The target is a type II toxin-antitoxin system RelE/ParE family toxin from Pedobacter.

Target sequence: MPLTIVWTETAKETYIYVLDYLDEFWGKKHVNNFIKKTDKVFKLVASNPQMFHNIYENDSVRKGLLHKNCAFLYRISEENIELLAFWDTRQEPFL

Starting minibinder sequence: RKLPKSSKERRREVNRRQQQAANRMLRRLSGASPEEEDAILREFRNAVRQIFRDAREELAELAAQ

Co-folded model of the target and the binder:
Amino acid sequence: MPLTIVWTETAKETYIYVLDYLDEFWGKKHVNNFIKKTDKVFKLVASNPQMFHNIYENDSVRKGLLHKNCAFLYRISEENIELLAFWDTRQEPFL
Amino acid sequence: RKLPKSSKERRREVNRRQQQAANRMLRRLSGASPEEEDAILREFRNAVRQIFRDAREELAELAAQ
């Protein structure tokens, strides 16, 4: 049974900033595509919580990739995947 | 005379500052206790908030010219 995705306040706020960044560079079309792709990743993580590696050996916190240029942190608990933070890792614009 | 930053330059600055904040967060999370994790994540959120506030203020100044 897939774990439940839970959004922390930090995750909500930082996700919005990633979307704002994408909108500024690429417009609403790219934002919509990003949301669709991230929803797929969230479903995969909910079904396979250990698909991304721990940040360090003894931590339940993991760093995943939503996009080749967007990272996020999540915490695994008994029933939940707790989304902790998002940020854009892009060093250069797509175009 | 210094030219105003382009839209692309402003986006690169936001990205650079986000990366710096994220790298700091990741370094501090290594070995952090659960209590420290919450504080570190809040600091990251606050840093990102400031980054975007600065960017919005800069855009507002340009629009007022």

All structures and binding effects here are model predictions, and experiments might show something different.

The first design makes the change Ala22Met in the binder's first helix, where the alanine rests against target Trp87. Its predicted classification is affinity-reducing. Met22 keeps Trp87 and also reaches target Leu73, but the binder shifts, and its Asn15 loses a hydrogen bond to target Asp88. The longer side chain probably needs more room than this spot offers. The starting sequence remains the template, the best design so far and the one on which changes are made.

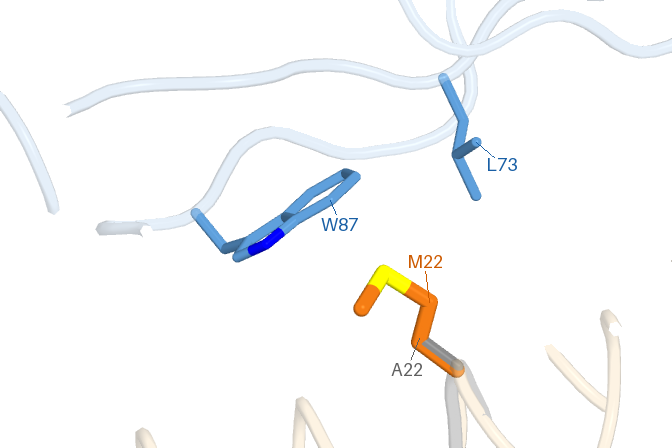
Ala22Met with target Leu73 and Trp87, the old binder overlaid on the new pose (old side chain gray, new one orange, target residues blue). Dashes in these pictures mark polar contacts in a single prediction; the discussion ignores those that don't recur across predictions.

Leu26Arg replaces a leucine one turn further along, which lies against Leu73 and Trp87 on the target's strands. Computationally, this binder compares unfavorably with the template. Arg26 leaves both residues for target Tyr56, and the binder moves on the surface. A charged side chain is likely a poor cover for this hydrophobic patch.

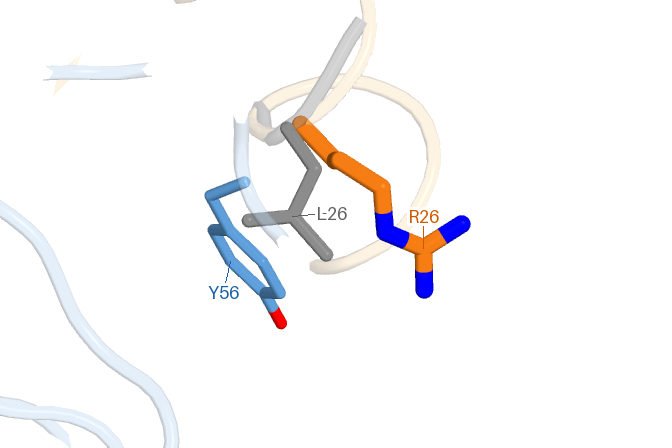
Leu26Arg with target Tyr56, the old binder overlaid on the new pose.

Leu26Phe puts an aromatic ring in place of the same leucine, over target Leu73 and Trp87. Predicted engagement of the target wanes sharply, and no reliable binding arrangement emerges. Hydrophobicity alone seems insufficient here, perhaps because a broad, rigid ring cannot fit where the branched leucine does.

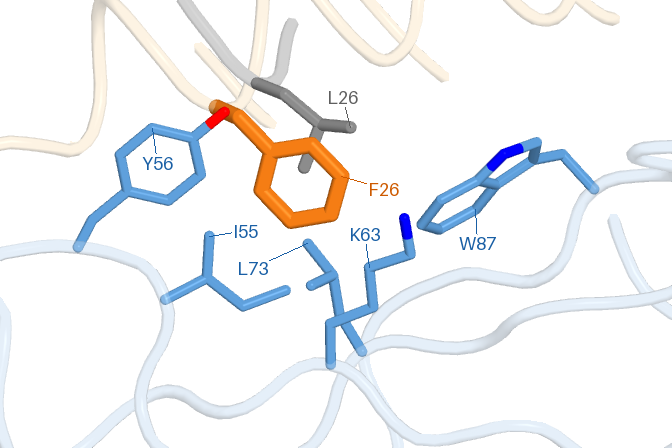
Leu26Phe with target Ile55, Tyr56, Lys63, Leu73 and Trp87.

The next design combines Gln19Asn, Leu29Tyr and Phe52His. In the template, Gln19 touches target Thr89, Leu29 meets target Ile55, and Phe52, in the second helix, lies against target Tyr17 and Tyr21. If tested, this design is expected to come out far behind the template. Its position on the target is uncertain. A shorter amide, a bulkier ring and a more polar ring could each disturb the fit, but their effects cannot be separated.

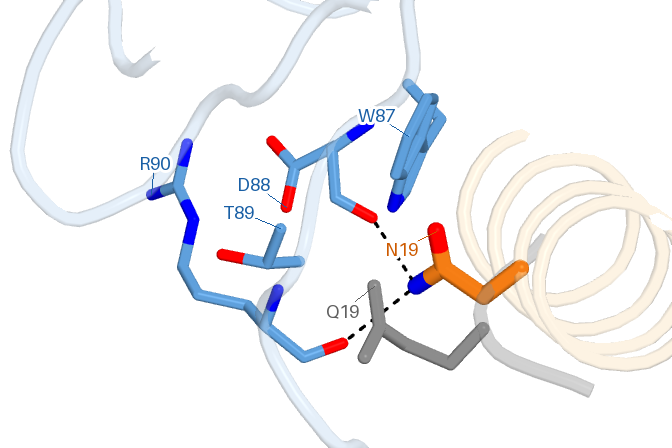
Gln19Asn with target Trp87, Asp88, Thr89 and Arg90.

Phe44Ser changes a second-helix residue that sits among target Thr14, Ala85 and Trp87, between the target's helix and strands. In the prediction, the variant looks like a much worse binder than the template, with no dependable placement on the target. Serine is small and polar, and presumably leaves the ring's space empty.

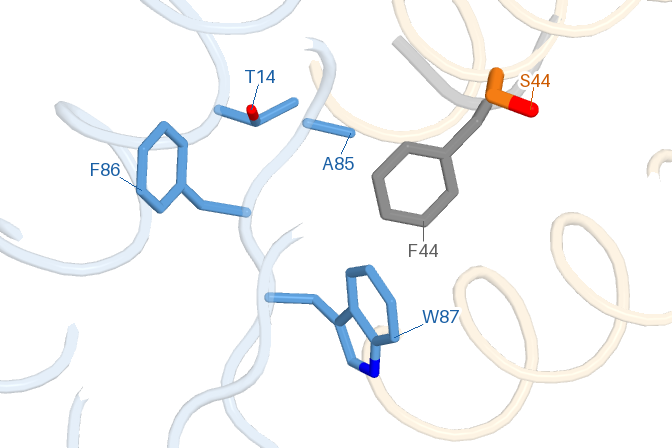
Phe44Ser overlaid on the earlier design's pose, with target Thr14, Ala85, Phe86 and Trp87.

Leu29Val, Leu41Phe and Phe44Met come together in one design. The template's Leu29 contacts target Ile55, its Leu41 contacts target Leu84, and its Phe44 contacts target Thr14, Ala85 and Trp87. The combination is predicted to be strongly affinity-reducing, and the complex cannot be modelled with confidence. All the new residues are hydrophobic, which points to size or shape, though this design alone does not say at which position.

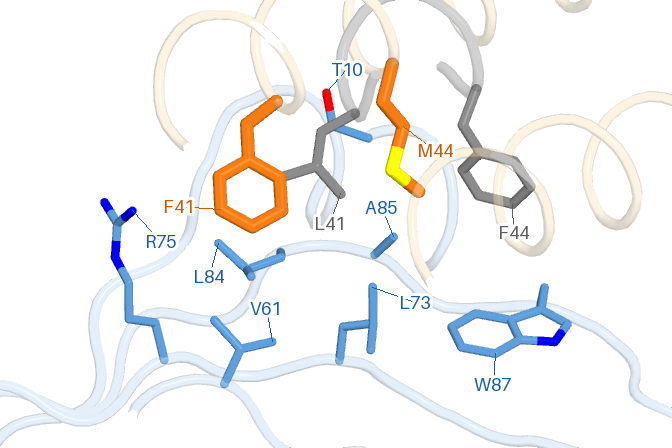
Leu41Phe and Phe44Met with target Thr10, Val61, Leu73, Arg75, Leu84, Ala85 and Trp87.

Phe44Met is then made alone, replacing the ring beside target Thr14, Ala85 and Trp87 with a flexible chain. Computationally, it binds far less favorably than the template and again finds no convincing pose. This change could by itself account for the previous result, leaving Leu29Val and Leu41Phe unjudged. The site appears to need phenylalanine's broad, flat surface.

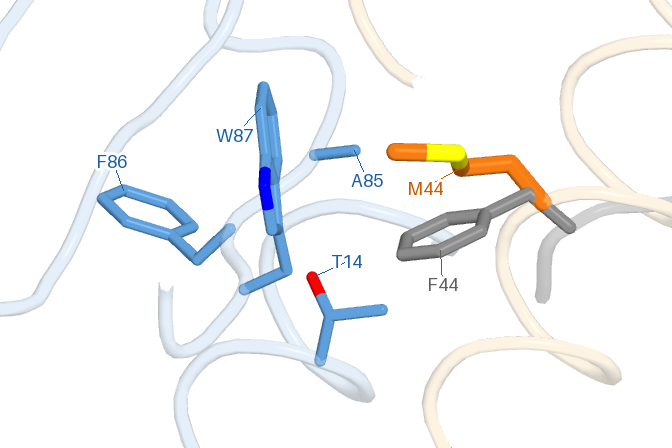
Phe44Met with target Thr14, Ala85, Phe86 and Trp87.

Ala32Ile lies in the loop joining the binder's helices, where the alanine has no lasting contact with the target. Modelled engagement falls off steeply. Ile32 makes no lasting contact either, while the distant binder Asn15 loses its bond to target Asp88 and its packing against Arg90. These contacts do not explain so large a drop; a branched residue may strain the turn.

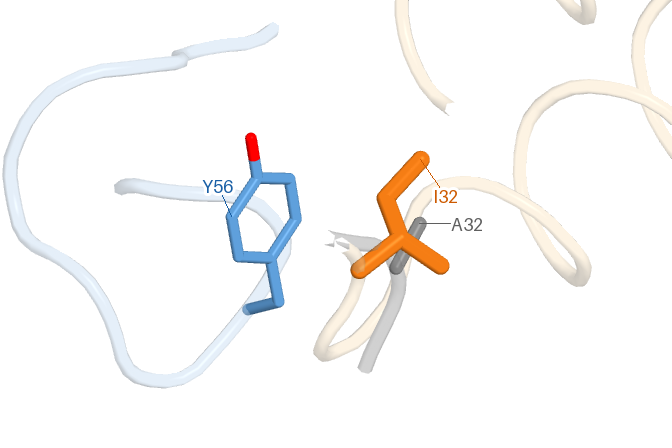
Ala32Ile with target Tyr56.

Arg12Lys swaps one positive residue for another in the first helix, where the arginine only grazes target Pro93. In a test, it would be expected to finish level with the template. Lys12 brushes target Gln91 and Glu92 instead. Both side chains stay at the edge of the interface, which probably explains the tolerance. The template keeps Arg12.

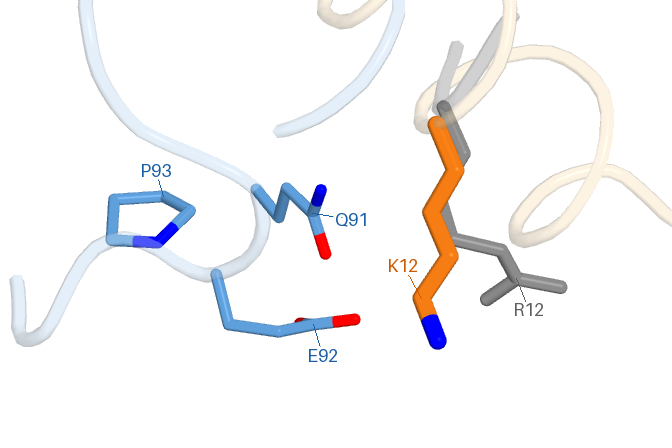
Arg12Lys with target Gln91, Glu92 and Pro93.

Leu26Lys returns to the leucine covering target Leu73 and Trp87. As modelled, the variant looks like a worse binder than the template. Like arginine, lysine turns to target Tyr56. The binder shifts, and its Asn15 loses hydrogen bonds to target Asp88 and the Arg90 backbone. Taken together, the substitutions at position 26 suggest a need for both leucine's nonpolar character and its shape.

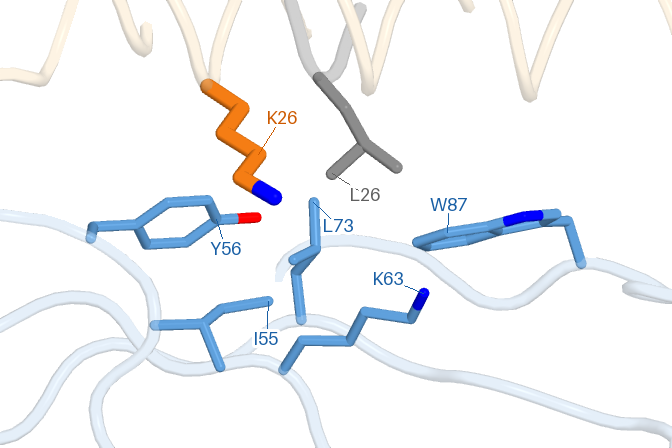
Leu26Lys with target Ile55, Tyr56, Lys63, Leu73 and Trp87.

Arg12Met removes the charge from the residue that skims target Pro93. The prediction classes it as affinity-neutral. Met12 has no persistent partner on the target, so positive charge here seems to contribute little in this template. Binder Asn15 also loses its bond to target Asp88, a hint that this bond is dispensable. The change is not kept.

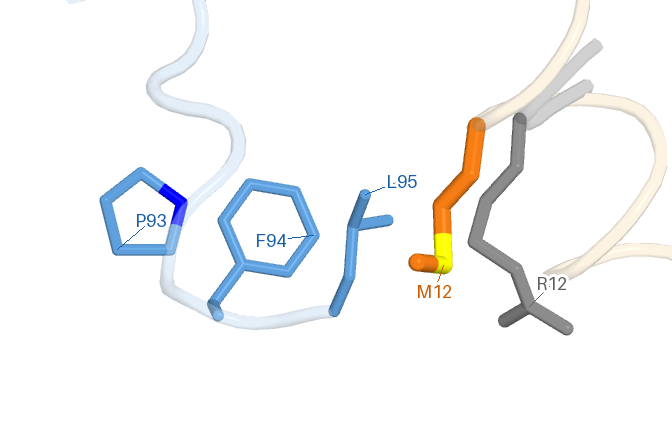
Arg12Met with target Pro93, Phe94 and Leu95.

Gln18Asn shortens a first-helix side chain that hydrogen-bonds to the backbone of target Asp88. The computed binding compares unfavorably with the template's. Asn18 loses that bond and only lightly meets target Thr14, and the binder settles into a different position. The amide is the same but one carbon closer to the helix, so reach is the likely problem.

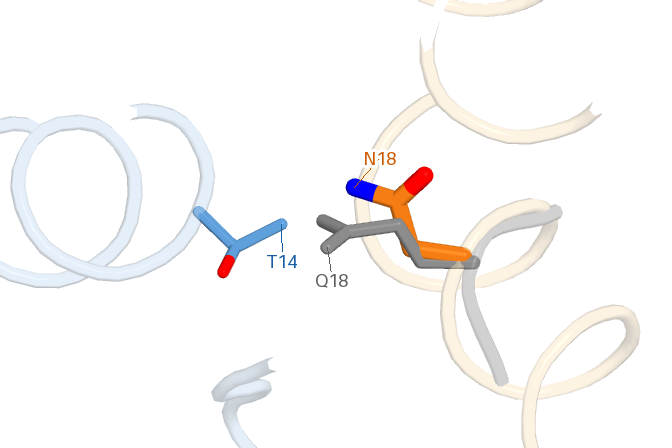
Gln18Asn with target Thr14, the old binder overlaid on the new pose.

Met25Arg changes Leu26's neighbor, which shares its contacts with target Leu73 and Trp87. Engagement is predicted to wane greatly, and no trustworthy pose is found. Arginine is long and flexible like methionine, but burying its charged tip against this nonpolar patch is probably costly.

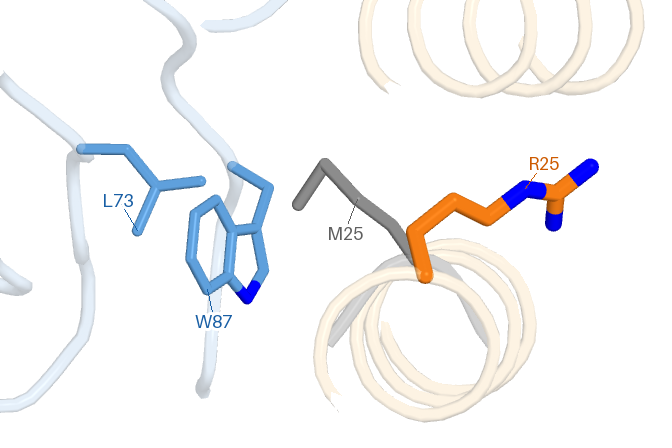
Met25Arg with target Leu73 and Trp87.

Leu29Ala trims the residue at the end of the first helix that leans on target Ile55. If tested, it is predicted to land behind the template. Ala29 no longer reaches Ile55 and makes only a glancing contact with target Tyr56. A methyl group is likely too short to hold this end of the helix against the target's loop.

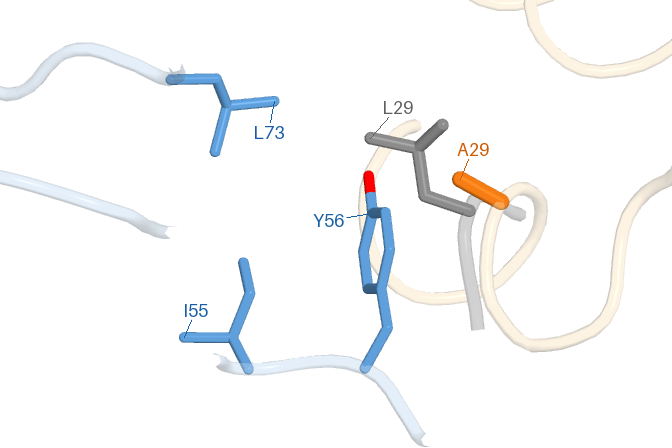
Leu29Ala with target Ile55, Tyr56 and Leu73.

Asn15Tyr replaces a first-helix residue that hydrogen-bonds to target Asp88 and to the backbone of Arg90, and also lies against Arg90. Computationally, the variant looks like neither a better nor a worse binder than the template. Tyr15 rests against both residues without the hydrogen bonds, and binder Gln19 lets go of target Thr89. The ring's packing may roughly offset what is lost. The template stays as it is.

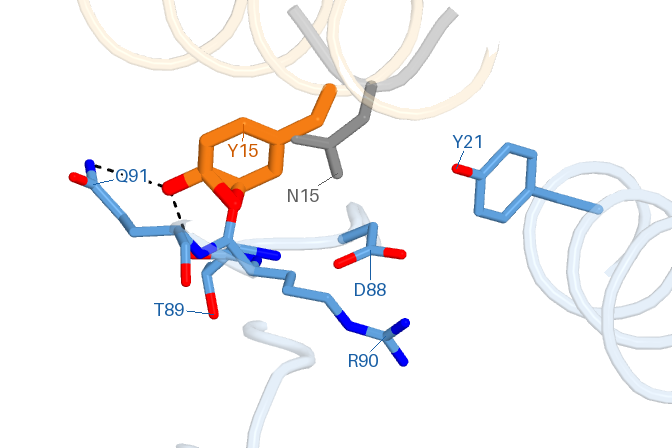
Asn15Tyr with target Tyr21, Asp88, Thr89, Arg90 and Gln91.

Ser7Lys sits near the start of the first helix, where the serine makes no consistent contact with the target. It is classified as affinity-enhancing in the prediction. Lys7 hydrogen-bonds to the backbone of target Glu24 and lies along Phe25. Binder Arg10 also meets Phe25, and binder Arg11 gains target Tyr21 and Trp26, although Asn15 and Gln19 give up contacts around target Asp88 to Arg90. Lysine probably suits this spot because its carbon chain can cover a ring while its amine reaches a backbone oxygen. This design becomes the template.

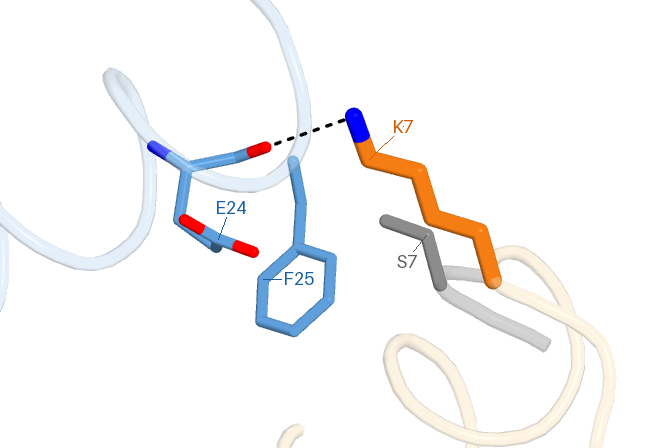
Ser7Lys with target Glu24 and Phe25.

Asn15Glu is made on the Lys7 template, in which the asparagine hydrogen-bonds to the backbone of target Arg90. The computed binding compares favorably with that template's. Glu15 hydrogen-bonds to target Tyr21 and sits against Tyr21 and Arg90. The model also shows binder Gln18 bonding to the target's Asp88 backbone, and binder Leu29 touching target Ile55 and forming a backbone hydrogen bond to Asn58. The bond to Tyr21 and the positive Arg90 nearby may outweigh repulsion from Asp88. Glu15 joins Lys7 in the template.

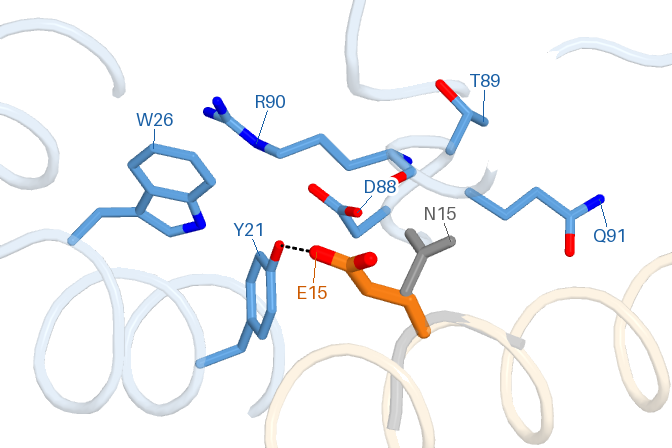
Asn15Glu with target Tyr21, Trp26, Asp88, Thr89, Arg90 and Gln91.

Phe44Leu puts a branched aliphatic side chain in place of the ring among target Thr14, Ala85 and Trp87. Predicted engagement drops far below the template's. Leu44 makes only faint contact with target Ala85 and Phe86. Binder Gln18 loses its bond to the target's Asp88 backbone, and binder Leu26 comes away from target Leu73. As with serine and methionine, the replacement apparently cannot fill the space, and the first helix seems to suffer too. Phe44 stays.

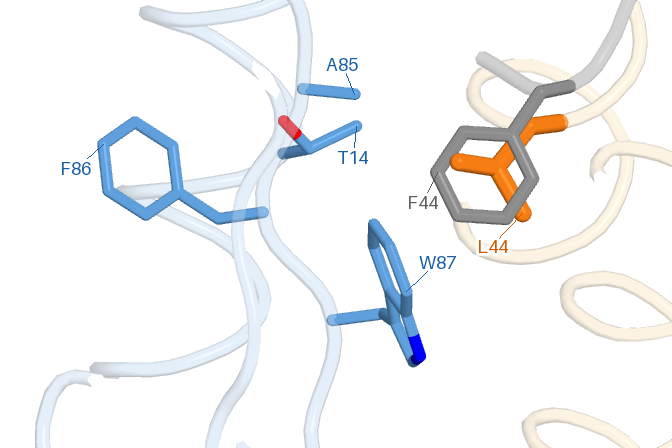
Phe44Leu with target Thr14, Ala85, Phe86 and Trp87.

Lys8Arg, Val14Ile and Pro34Arg are made together. In the template, Val14 touches target Phe25, while Lys8 in the first helix and Pro34 in the second have no regular partners on the target. If tested, this design is expected to come out ahead of the template. Arg8 stays clear of the target, Ile14 keeps Phe25, and Arg34 lies against target Arg75 despite their shared charge. Binder Arg45 loses a salt bridge to target Glu13. Isoleucine may cover Phe25 more fully, or replacing proline may alter the start of the second helix, but the contacts give no clear explanation and no single change can take the credit. All three are kept.

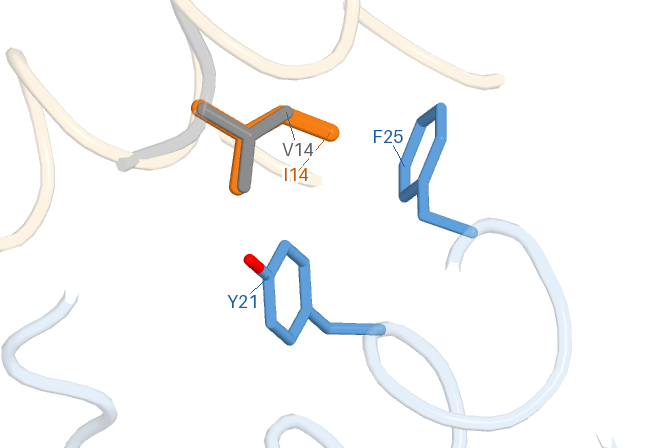
Val14Ile with target Tyr21 and Phe25.

This last design is the best overall. It carries Ser7Lys, Lys8Arg, Val14Ile, Asn15Glu and Pro34Arg, has a confidently modelled interface, and is predicted to bind far better than the starting minibinder.

Final sequence: RKLPKSKRERRREIERRQQQAANRMLRRLSGASREEEDAILREFRNAVRQIFRDAREELAELAAQ

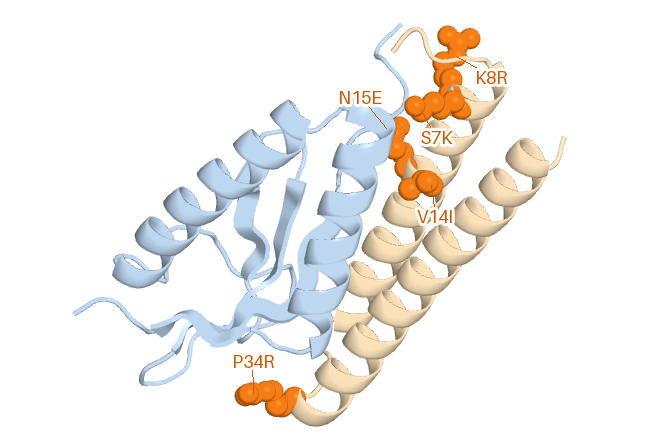
The whole final complex, with the target pale blue, the binder pale orange and the side chains that differ from the start as orange spheres.

Against this target, the predictions favor a closely fitted hydrophobic center around target Trp87 and Leu73. On the binder, that means Phe44 reaching Thr14, Ala85 and Trp87, a small Ala22, nonpolar Met25 and Leu26, and Leu29 extending to target Ile55. The second helix adds Leu41 against target Leu84, Val48 against Tyr17, and Phe52 against Tyr17 and Tyr21, though none of these was varied alone.

Around that center, the predictions favor polar side chains long enough to reach their partners: Gln18 to the target's Asp88 backbone, Glu15 to target Tyr21, and Lys7 to the Glu24 backbone and the Phe25 ring. The final model also has salt bridges from binder Arg10, Arg12, Glu37 and Arg49 to target Glu24, Glu92, Arg75 and Glu13, respectively. Their individual worth is unknown, and position 12 tolerated other residues in the starting sequence.

The predictions argue against smaller or nonaromatic residues at binder position 44, positive charge at 25 or 26, phenylalanine at 26, methionine at 22, and shortening 18 to asparagine or 29 to alanine. They also disfavor isoleucine at loop position 32, even though it makes no lasting contact with the target.